Engineer: The target is ribosomal RNA large subunit methyltransferase H from Myxococcota.

Target sequence: MKISLYVCGRLKERYLQAAEAEYLKRLRPYCKLEVAEFRSDAALLAAVPAQAHVYAFDERGDDLSSVEFSELLAWEEQHGGGAQVIAAIGGADGHSDALRARARKLLCFGRMTIAHRLVRILVLEQIYRGHRILRGEPYHRD

Starting binder: MNREEMLKEATKELPNGDKDAVALLAWMFANGYDLEDIIFLARIFARELRKEGKTDMTEDEAESVVRRLYKLANQ

Co-folded model of the target and the binder:
């Protein structure tokens, strides 16, 4: 499956850039994943292909467990018809009404009270966990 | 240990070269992320912050701190 992160804003911190790069590396066996950065929510929305399936990360979205998120990934793999899946991450001011209306679903992962630019790292981690769950790969929680 | 307690302990122990790095790791602790995932990021953060002169902590030292905090969180 093809998954893209469409993000308002850029990472300036080298340690975050490195973390993103390592998650992209970890994800290679599971999916084709790219990251695209936009200066605004409007620019992000304008770049969304007509056939893409958009999932917007928003503080007011549905709070999914990793298992529930893995089921969403499985559904897109099985029934998405090969559509590009876009995880949209808004800027400090969140998403516009127009982007939310374009989204298939609004999502969040717990109470996202950390700095906005950190959210993309958590989303990458959740995509990674979701694929690990789908392949039945064990988590060894001590 | 609740989220606030985990953030407080992580702030004391983890690489202090960047408050957002500490906050992300503490958030992961508070939200039940696997030890392997927290170590993965902690090592990257220590490596990169050390290159920038913002911390003296090595990757191995960061991993050791995470492992100790993880044990405390699961007492």
């Amino acid at each position: 499956m093809k998954i893209s992160l469409y993000v308002c804003g850029r990472l300036k911190e080298r340690y975050l850039q490195a973390a993103e790069a390592e998650y992209l590396k970890r994800l290679r066996p599971y999916c084709k994943l790219e990251v695209a950065e936009f200066r605004s929510d409007a620019a992000l929305l304008a770049a969304v292909p007509a056939q893409a399936h958009v999932y917007a990360f928003d503080e007011r979205g549905d709070d999914l467990s990793s298992v529930e998120f893995s089921e969403l990934l499985a559904w897109e793999e099985q029934h998405g018809g090969g559509a590009q899946v876009i995880a949209a991450i808004g800027g400090a001011d969140g998403h516009s009404d127009a982007l939310r209306a374009r989204a298939r679903k609004l999502l969040c992962f717990g109470r996202m009270t950390i700095a906005h630019r950190l959210v993309r790292i958590l989303v990458l981690e959740q995509i990674y966990r979701g694929h690990r769950i789908l392949r039945g790969e064990p988590y060894h929680r001590d | 240990m609740n989220r606030e307690e985990m953030l407080k302990e992580a702030t004391k122990e983890l690489p202090n070269g960047d408050k957002d790095a500490v906050a992300l790791l503490a958030w992961m602790f508070a939200n039940g992320y696997d030890l392997e995932d927290i170590i993965f990021l902690a090592r990257i953060f220590a490596r990169e912050l050390r290159k920038e002169g913002k911390t003296d902590m090595t990757e191995d030292e960061a991993e050791s701190v995470v492992r100790r905090l993880y044990k405390l969180a699961n007492q």

Analyst: All structures and effects here come from computational prediction, and real binding may differ.

Engineer: The first design changes the binder's G to E at position 32 and L to S at position 41. What happens?

Analyst: G32 grazes the target's R129, while L41 rests against its A19, Y23 and I121. The pair is expected to hurt, so the start remains the running best. E32 finds no steady partner and S41 only brushes target Y23, which suggests a cost from lost hydrophobic packing.

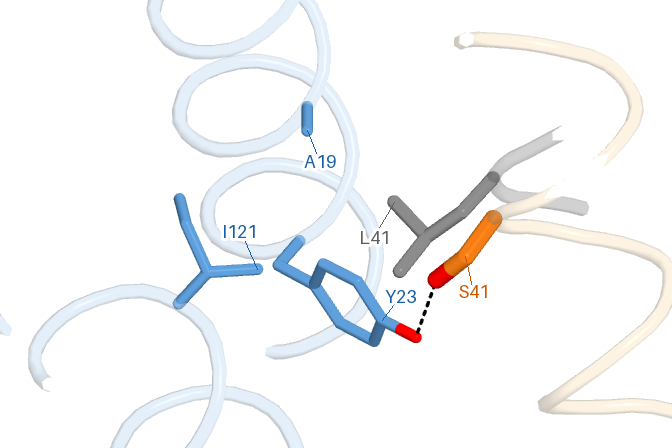
L to S at position 41, with the old side chain gray, the new one orange, and target A19, Y23 and I121 blue. Dashes in these pictures mark polar contacts in a single prediction; the description keeps to bonds found in a majority of the models.

Engineer: What about D to F at position 18?

Analyst: This loop aspartate lies against target Y15 and hydrogen-bonds to it. The edit is computed to be unfavorable. F18 makes no lasting contact, so a small polar group probably suits this spot better.

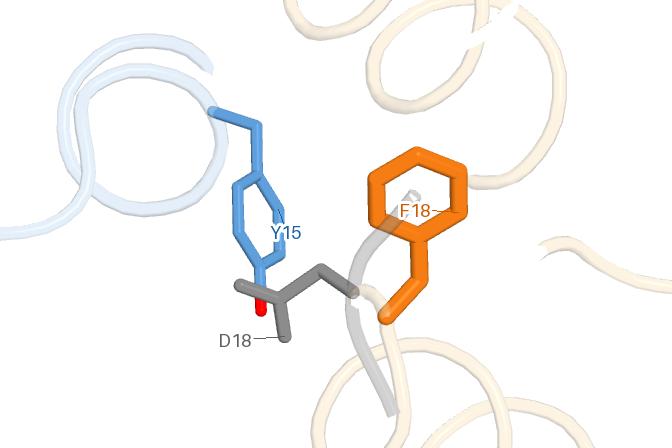
D to F at position 18, beside target Y15.

Engineer: And E to D at position 52?

Analyst: E52, in helix 3, leans on target R14. Predicted affinity is about the same, and the edit is not kept. The shorter aspartate scarcely reaches R14, suggesting that contact matters little.

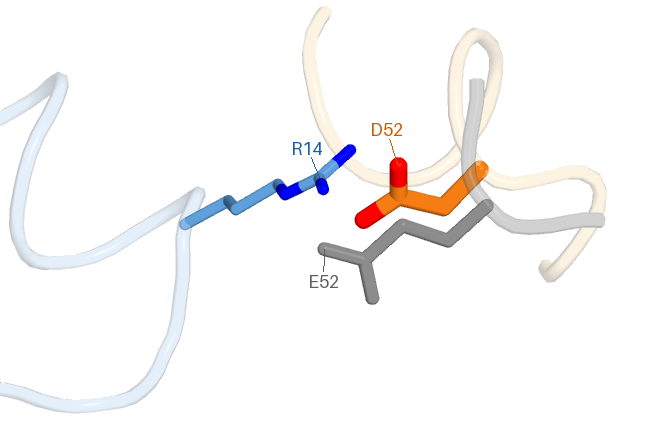
E to D at position 52, beside target R14.

Engineer: How does L to E at position 49 fare?

Analyst: L49, in helix 3, touches target Y15. The edit is computed to be neutral and is set aside. E49 still meets the ring, perhaps through its methylene groups, and binder E48 gains a salt bridge to target R14.

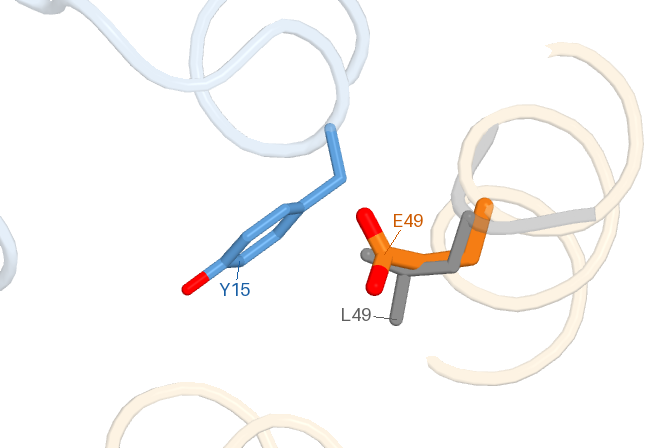
L to E at position 49, beside target Y15.

Engineer: What of L to I at position 24 with E to N at position 48?

Analyst: L24, in helix 2, sits against target I121 and L122, and E48 against target Y15 and A18. This design is expected to reduce affinity. I24 adds target L118, but N48 loses Y15, and binder Y33 loses its hydrogen bond to target Q126. The losses may outweigh the gains, though neither edit is isolated.

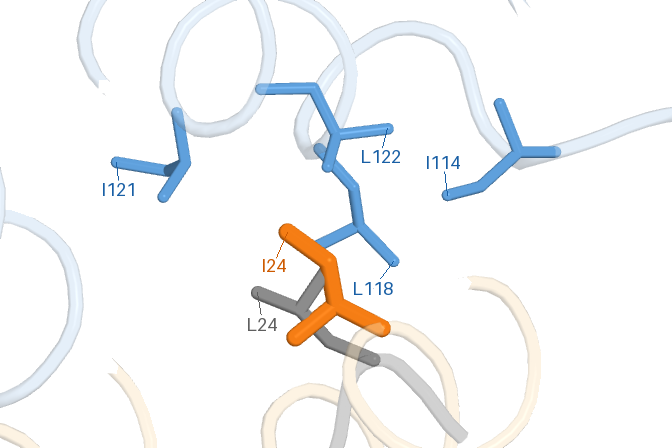
L to I at position 24, among target I114, L118, I121 and L122.

Engineer: And F to Y at position 45?

Analyst: F45, in helix 3, contacts target Y15. Adding the hydroxyl is expected to hurt. Y45 keeps that contact, but binder L49 loses Y15 and binder L24 trades target I121 for L118, so the hydroxyl may disturb nearby packing.

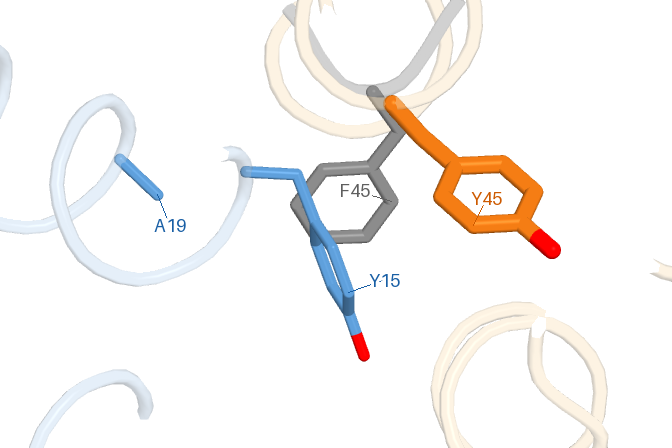
F to Y at position 45, near target Y15 and A19.

Engineer: Suppose I to V at position 44 comes with L to V at position 49?

Analyst: I44 covers target A18, A19 and E22, and L49 meets target Y15. The combination is computed to be unfavorable. V44 loses E22 and V49 has no steady contact, so valine is plausibly too short at one or both sites.

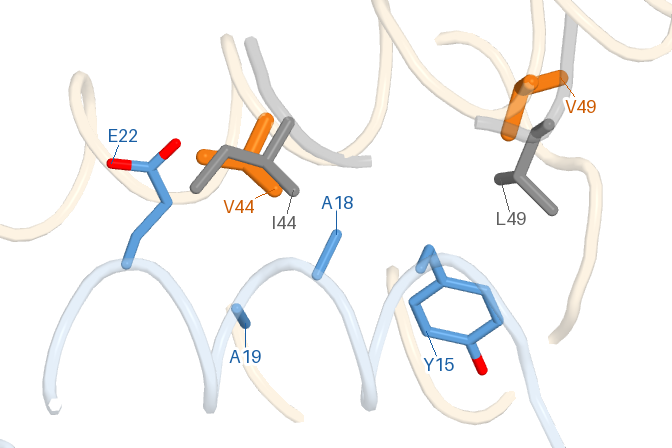
I to V at position 44 and L to V at position 49, with target Y15, A18, A19 and E22.

Engineer: What does D to S at position 37 do?

Analyst: D37, in helix 3, forms a salt bridge with target R26 but also presses against the negatively charged target E125. The edit is expected to enhance affinity, and this design becomes the running best. Serine hydrogen-bonds to E125. Replacing repulsion with a hydrogen bond apparently outweighs losing the salt bridge.

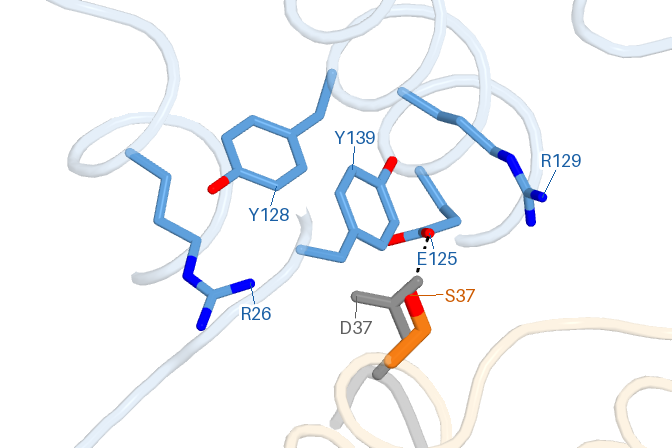
D to S at position 37, among target R26, E125, Y128, R129 and Y139.

Engineer: With S37 carried forward, what about Y to F at position 33 and E to F at position 52?

Analyst: Loop residue Y33 touches target L122 and E125 and hydrogen-bonds to Q126, while E52 now only grazes target R14. Together the edits are expected to hurt. F33 keeps the packing without the hydrogen bond, and F52 settles against R14. The missing hydroxyl is one possible cause.

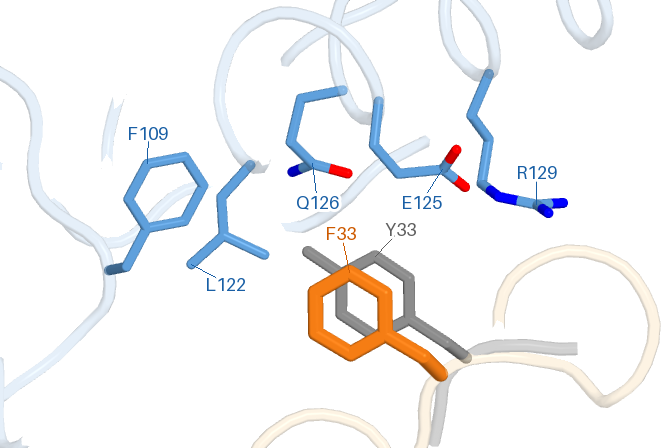
Y to F at position 33, among target F109, L122, E125, Q126 and R129.

Engineer: And N to D at position 31 with F to R at position 40?

Analyst: N31, in helix 2, skims target G110 and M112. F40, in helix 3, lies across target E22, Y23 and R26. The design is computed to be unfavorable. The binder shifts, with D31 making a backbone hydrogen bond to target R129. R40 pairs with E22 but loses Y23 and sits near the positive R26, and binder S37 loses its bond to target E125. Any of these disruptions could contribute.

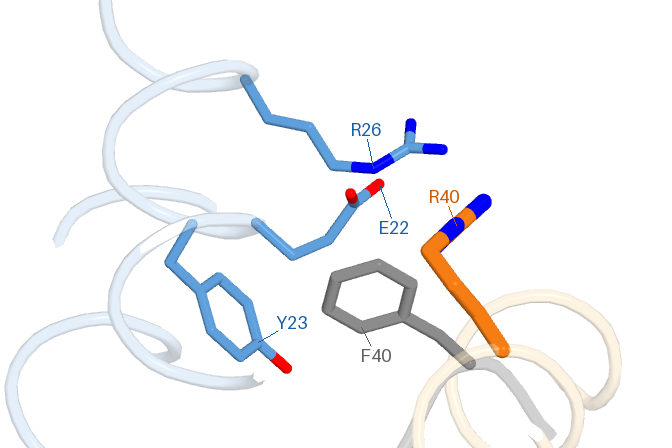
F to R at position 40, against target E22, Y23 and R26.

Engineer: How about I to R at position 44?

Analyst: I44, in helix 3, spans target A18, A19 and E22. This edit is expected to reduce affinity sharply. Arginine forms a salt bridge with E22 and keeps A18 but loses A19. A long, charged side chain seems a poor match for this small nonpolar patch.

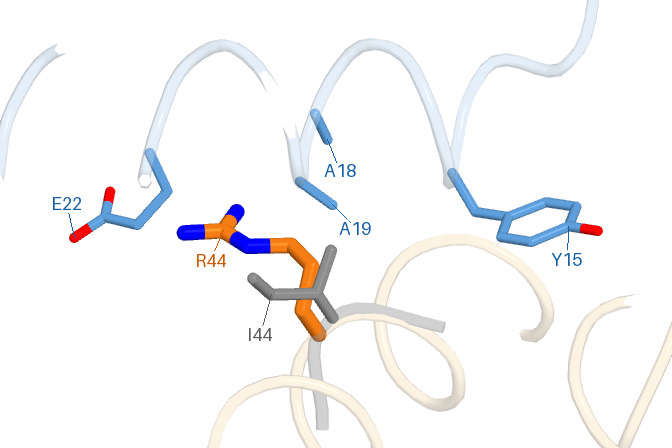
I to R at position 44, near target Y15, A18, A19 and E22.

Engineer: And F to Q at position 40?

Analyst: F40 covers target E22, Y23 and R26. The edit is expected to hurt. Glutamine hydrogen-bonds to R26 but leaves the other two, suggesting that one polar bond cannot replace broad packing.

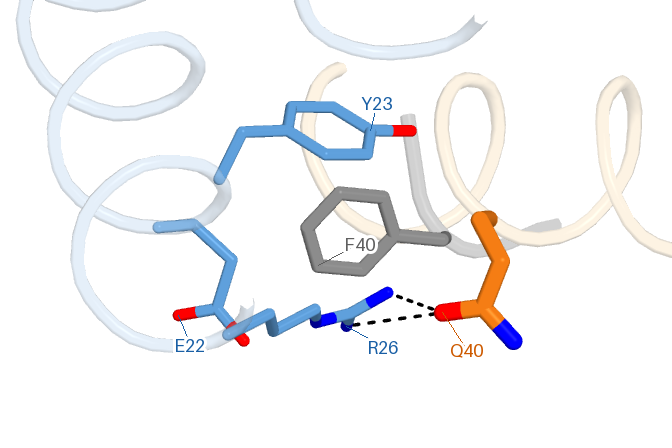
F to Q at position 40, against target E22, Y23 and R26.

Engineer: What follows from D to S at position 18 and E to K at position 48?

Analyst: D18 hydrogen-bonds to target Y15, and E48 touches target Y15 and A18. The pair is computed to be unfavorable. Both replacements preserve those interactions, so their contacts don't explain the result.

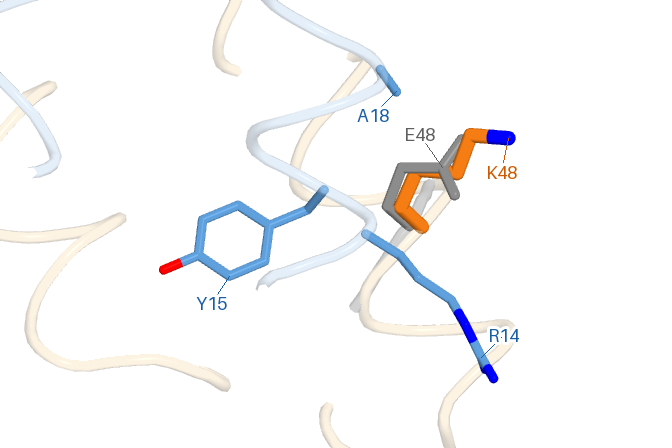
E to K at position 48, near target R14, Y15 and A18.

Engineer: What about E to K at position 36 with E to R at position 52?

Analyst: E36, in helix 3, lies along target Y139, H140 and R141, hydrogen-bonding to the backbone of the latter two. E52 brushes target R14. These edits are expected to reduce affinity. R52 rests on R14, while K36 has no stable partner. Added positive charge near target arginines may be responsible, at either position.

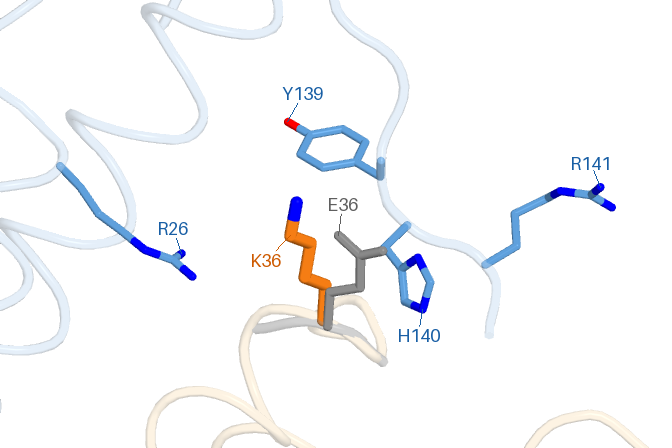
E to K at position 36, near target R26, Y139, H140 and R141.

Engineer: And E to D at position 36?

Analyst: E36 holds that same target stretch, Y139 to R141. Little change in affinity is expected, and the running best stands. D36 touches target H140 and forms a salt bridge with target R26, perhaps offsetting the lost backbone bonds.

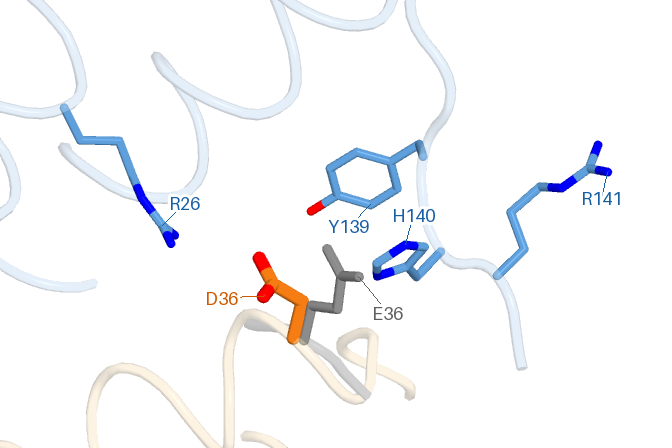
E to D at position 36, near target R26, Y139, H140 and R141.

Engineer: How do D to P at position 34 and F to M at position 40 fare?

Analyst: Loop residue D34 touches target Y139 and sits near the like-charged target E125. F40 covers target E22, Y23 and R26. The pair is expected to help, giving a new running best. P34 rests on target R129, M40 keeps phenylalanine's partners, and binder E36 gains a salt bridge to R26. Removing another acid near E125 while preserving nonpolar packing is a plausible reason, but neither edit can be credited alone.

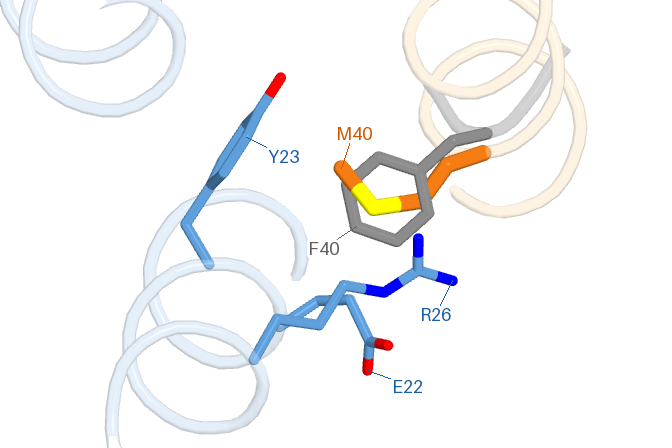
F to M at position 40, against target E22, Y23 and R26.

Engineer: Building on P34, S37 and M40, what about W to Y at position 27 and R to K at position 47?

Analyst: W27, in helix 2, nestles against target F109, M112, I114 and L122 and hydrogen-bonds to the backbone of R111. R47 hardly reaches target A18. The design is computed to be about neutral and is not kept. Y27 retains I114 and L122 and bonds to the backbone of F109, while K47 has no steady contact. Another aromatic hydrogen-bond donor may serve much the same role.

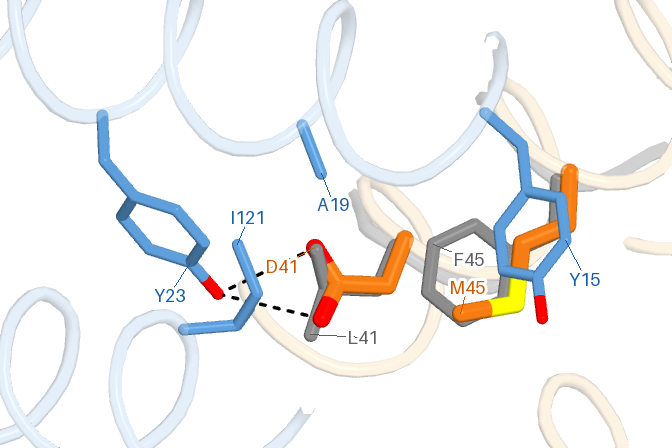
L to D at position 41 and F to M at position 45, with target A19, Y15, Y23 and I121.

Engineer: And on that same running best, L to D at position 41 with F to M at position 45?

Analyst: L41 contacts target A19, Y23 and I121, and F45 meets target Y15. These edits are expected to hurt. M45 keeps Y15, while D41 hydrogen-bonds to Y23 but loses A19 and I121. As with serine, a polar residue at 41 probably leaves the hydrophobic patch poorly covered, unlike tyrosine at 27, which keeps part of its patch.

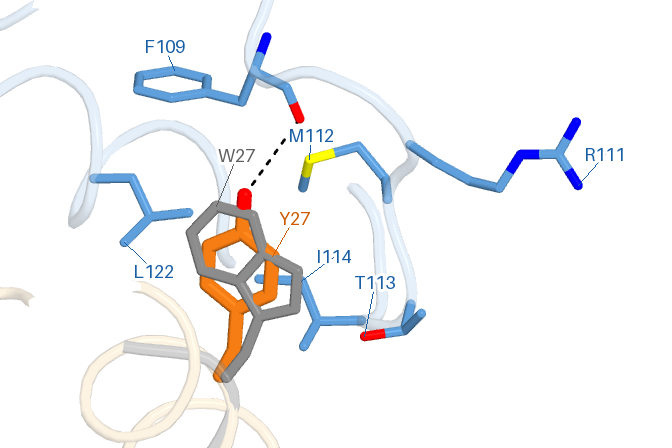
W to Y at position 27, among target F109, R111, M112, T113, I114 and L122.

Engineer: What does E to W at position 36 do?

Analyst: E36 now forms salt bridges with target R26 and R132 and a hydrogen bond with target Y128. Predicted affinity is essentially unchanged, so the running best stays. W36 makes no steady contact, and the contacts don't explain why losing those bonds costs so little.

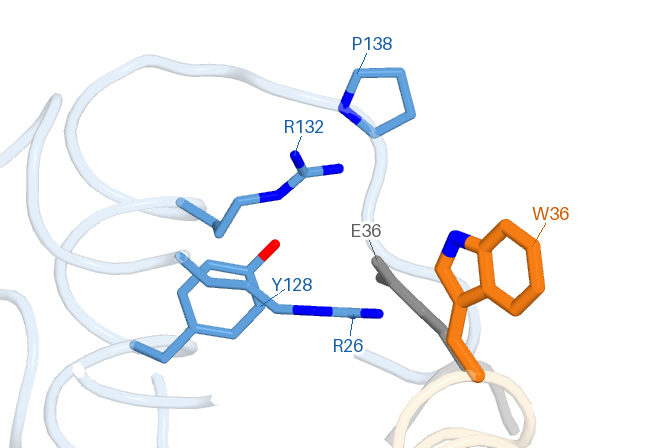
E to W at position 36, near target R26, Y128, R132 and P138.

Engineer: Which design is best overall?

Analyst: The one with D to P at position 34, D to S at position 37 and F to M at position 40. It is computed to be far more favorable than the start.

Its sequence: MNREEMLKEATKELPNGDKDAVALLAWMFANGYPLESIIMLARIFARELRKEGKTDMTEDEAESVVRRLYKLANQ

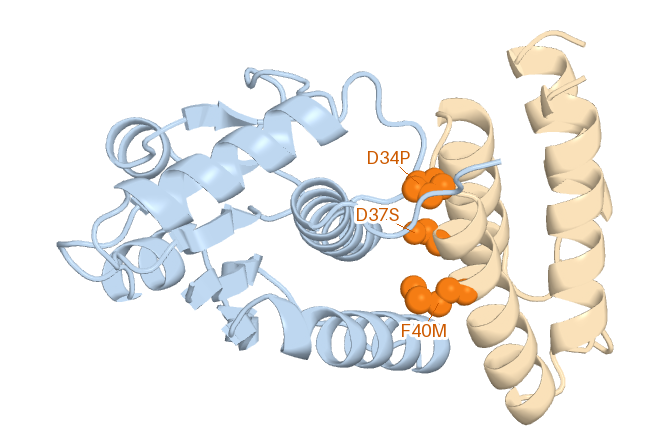
The final complex, with the target pale blue, the binder pale orange and the side chains that differ from the start as orange spheres.

Engineer: What does this target want from a binder?

Analyst: The predictions favor a nonpolar core, with binder L41 and I44 on the target helix spanning A18 to Y23, and binder L24 on target I121 and L122. Position 40 suits methionine or phenylalanine, lying across target E22, Y23 and R26. Position 27 takes an aromatic residue that can hydrogen-bond to the target's loop backbone. The predictions also favor keeping binder Y33 by target L122, and binder D18 and F45 around target Y15.

Near target E125 they prefer uncharged binder residues: serine at 37 and possibly proline at 34. Positions 36, 49 and 52 tolerate some variation. The things to avoid are acids beside E125, polar replacements at 40 or 41, and above all arginine at 44, where a new salt bridge is not expected to repay the lost nonpolar fit.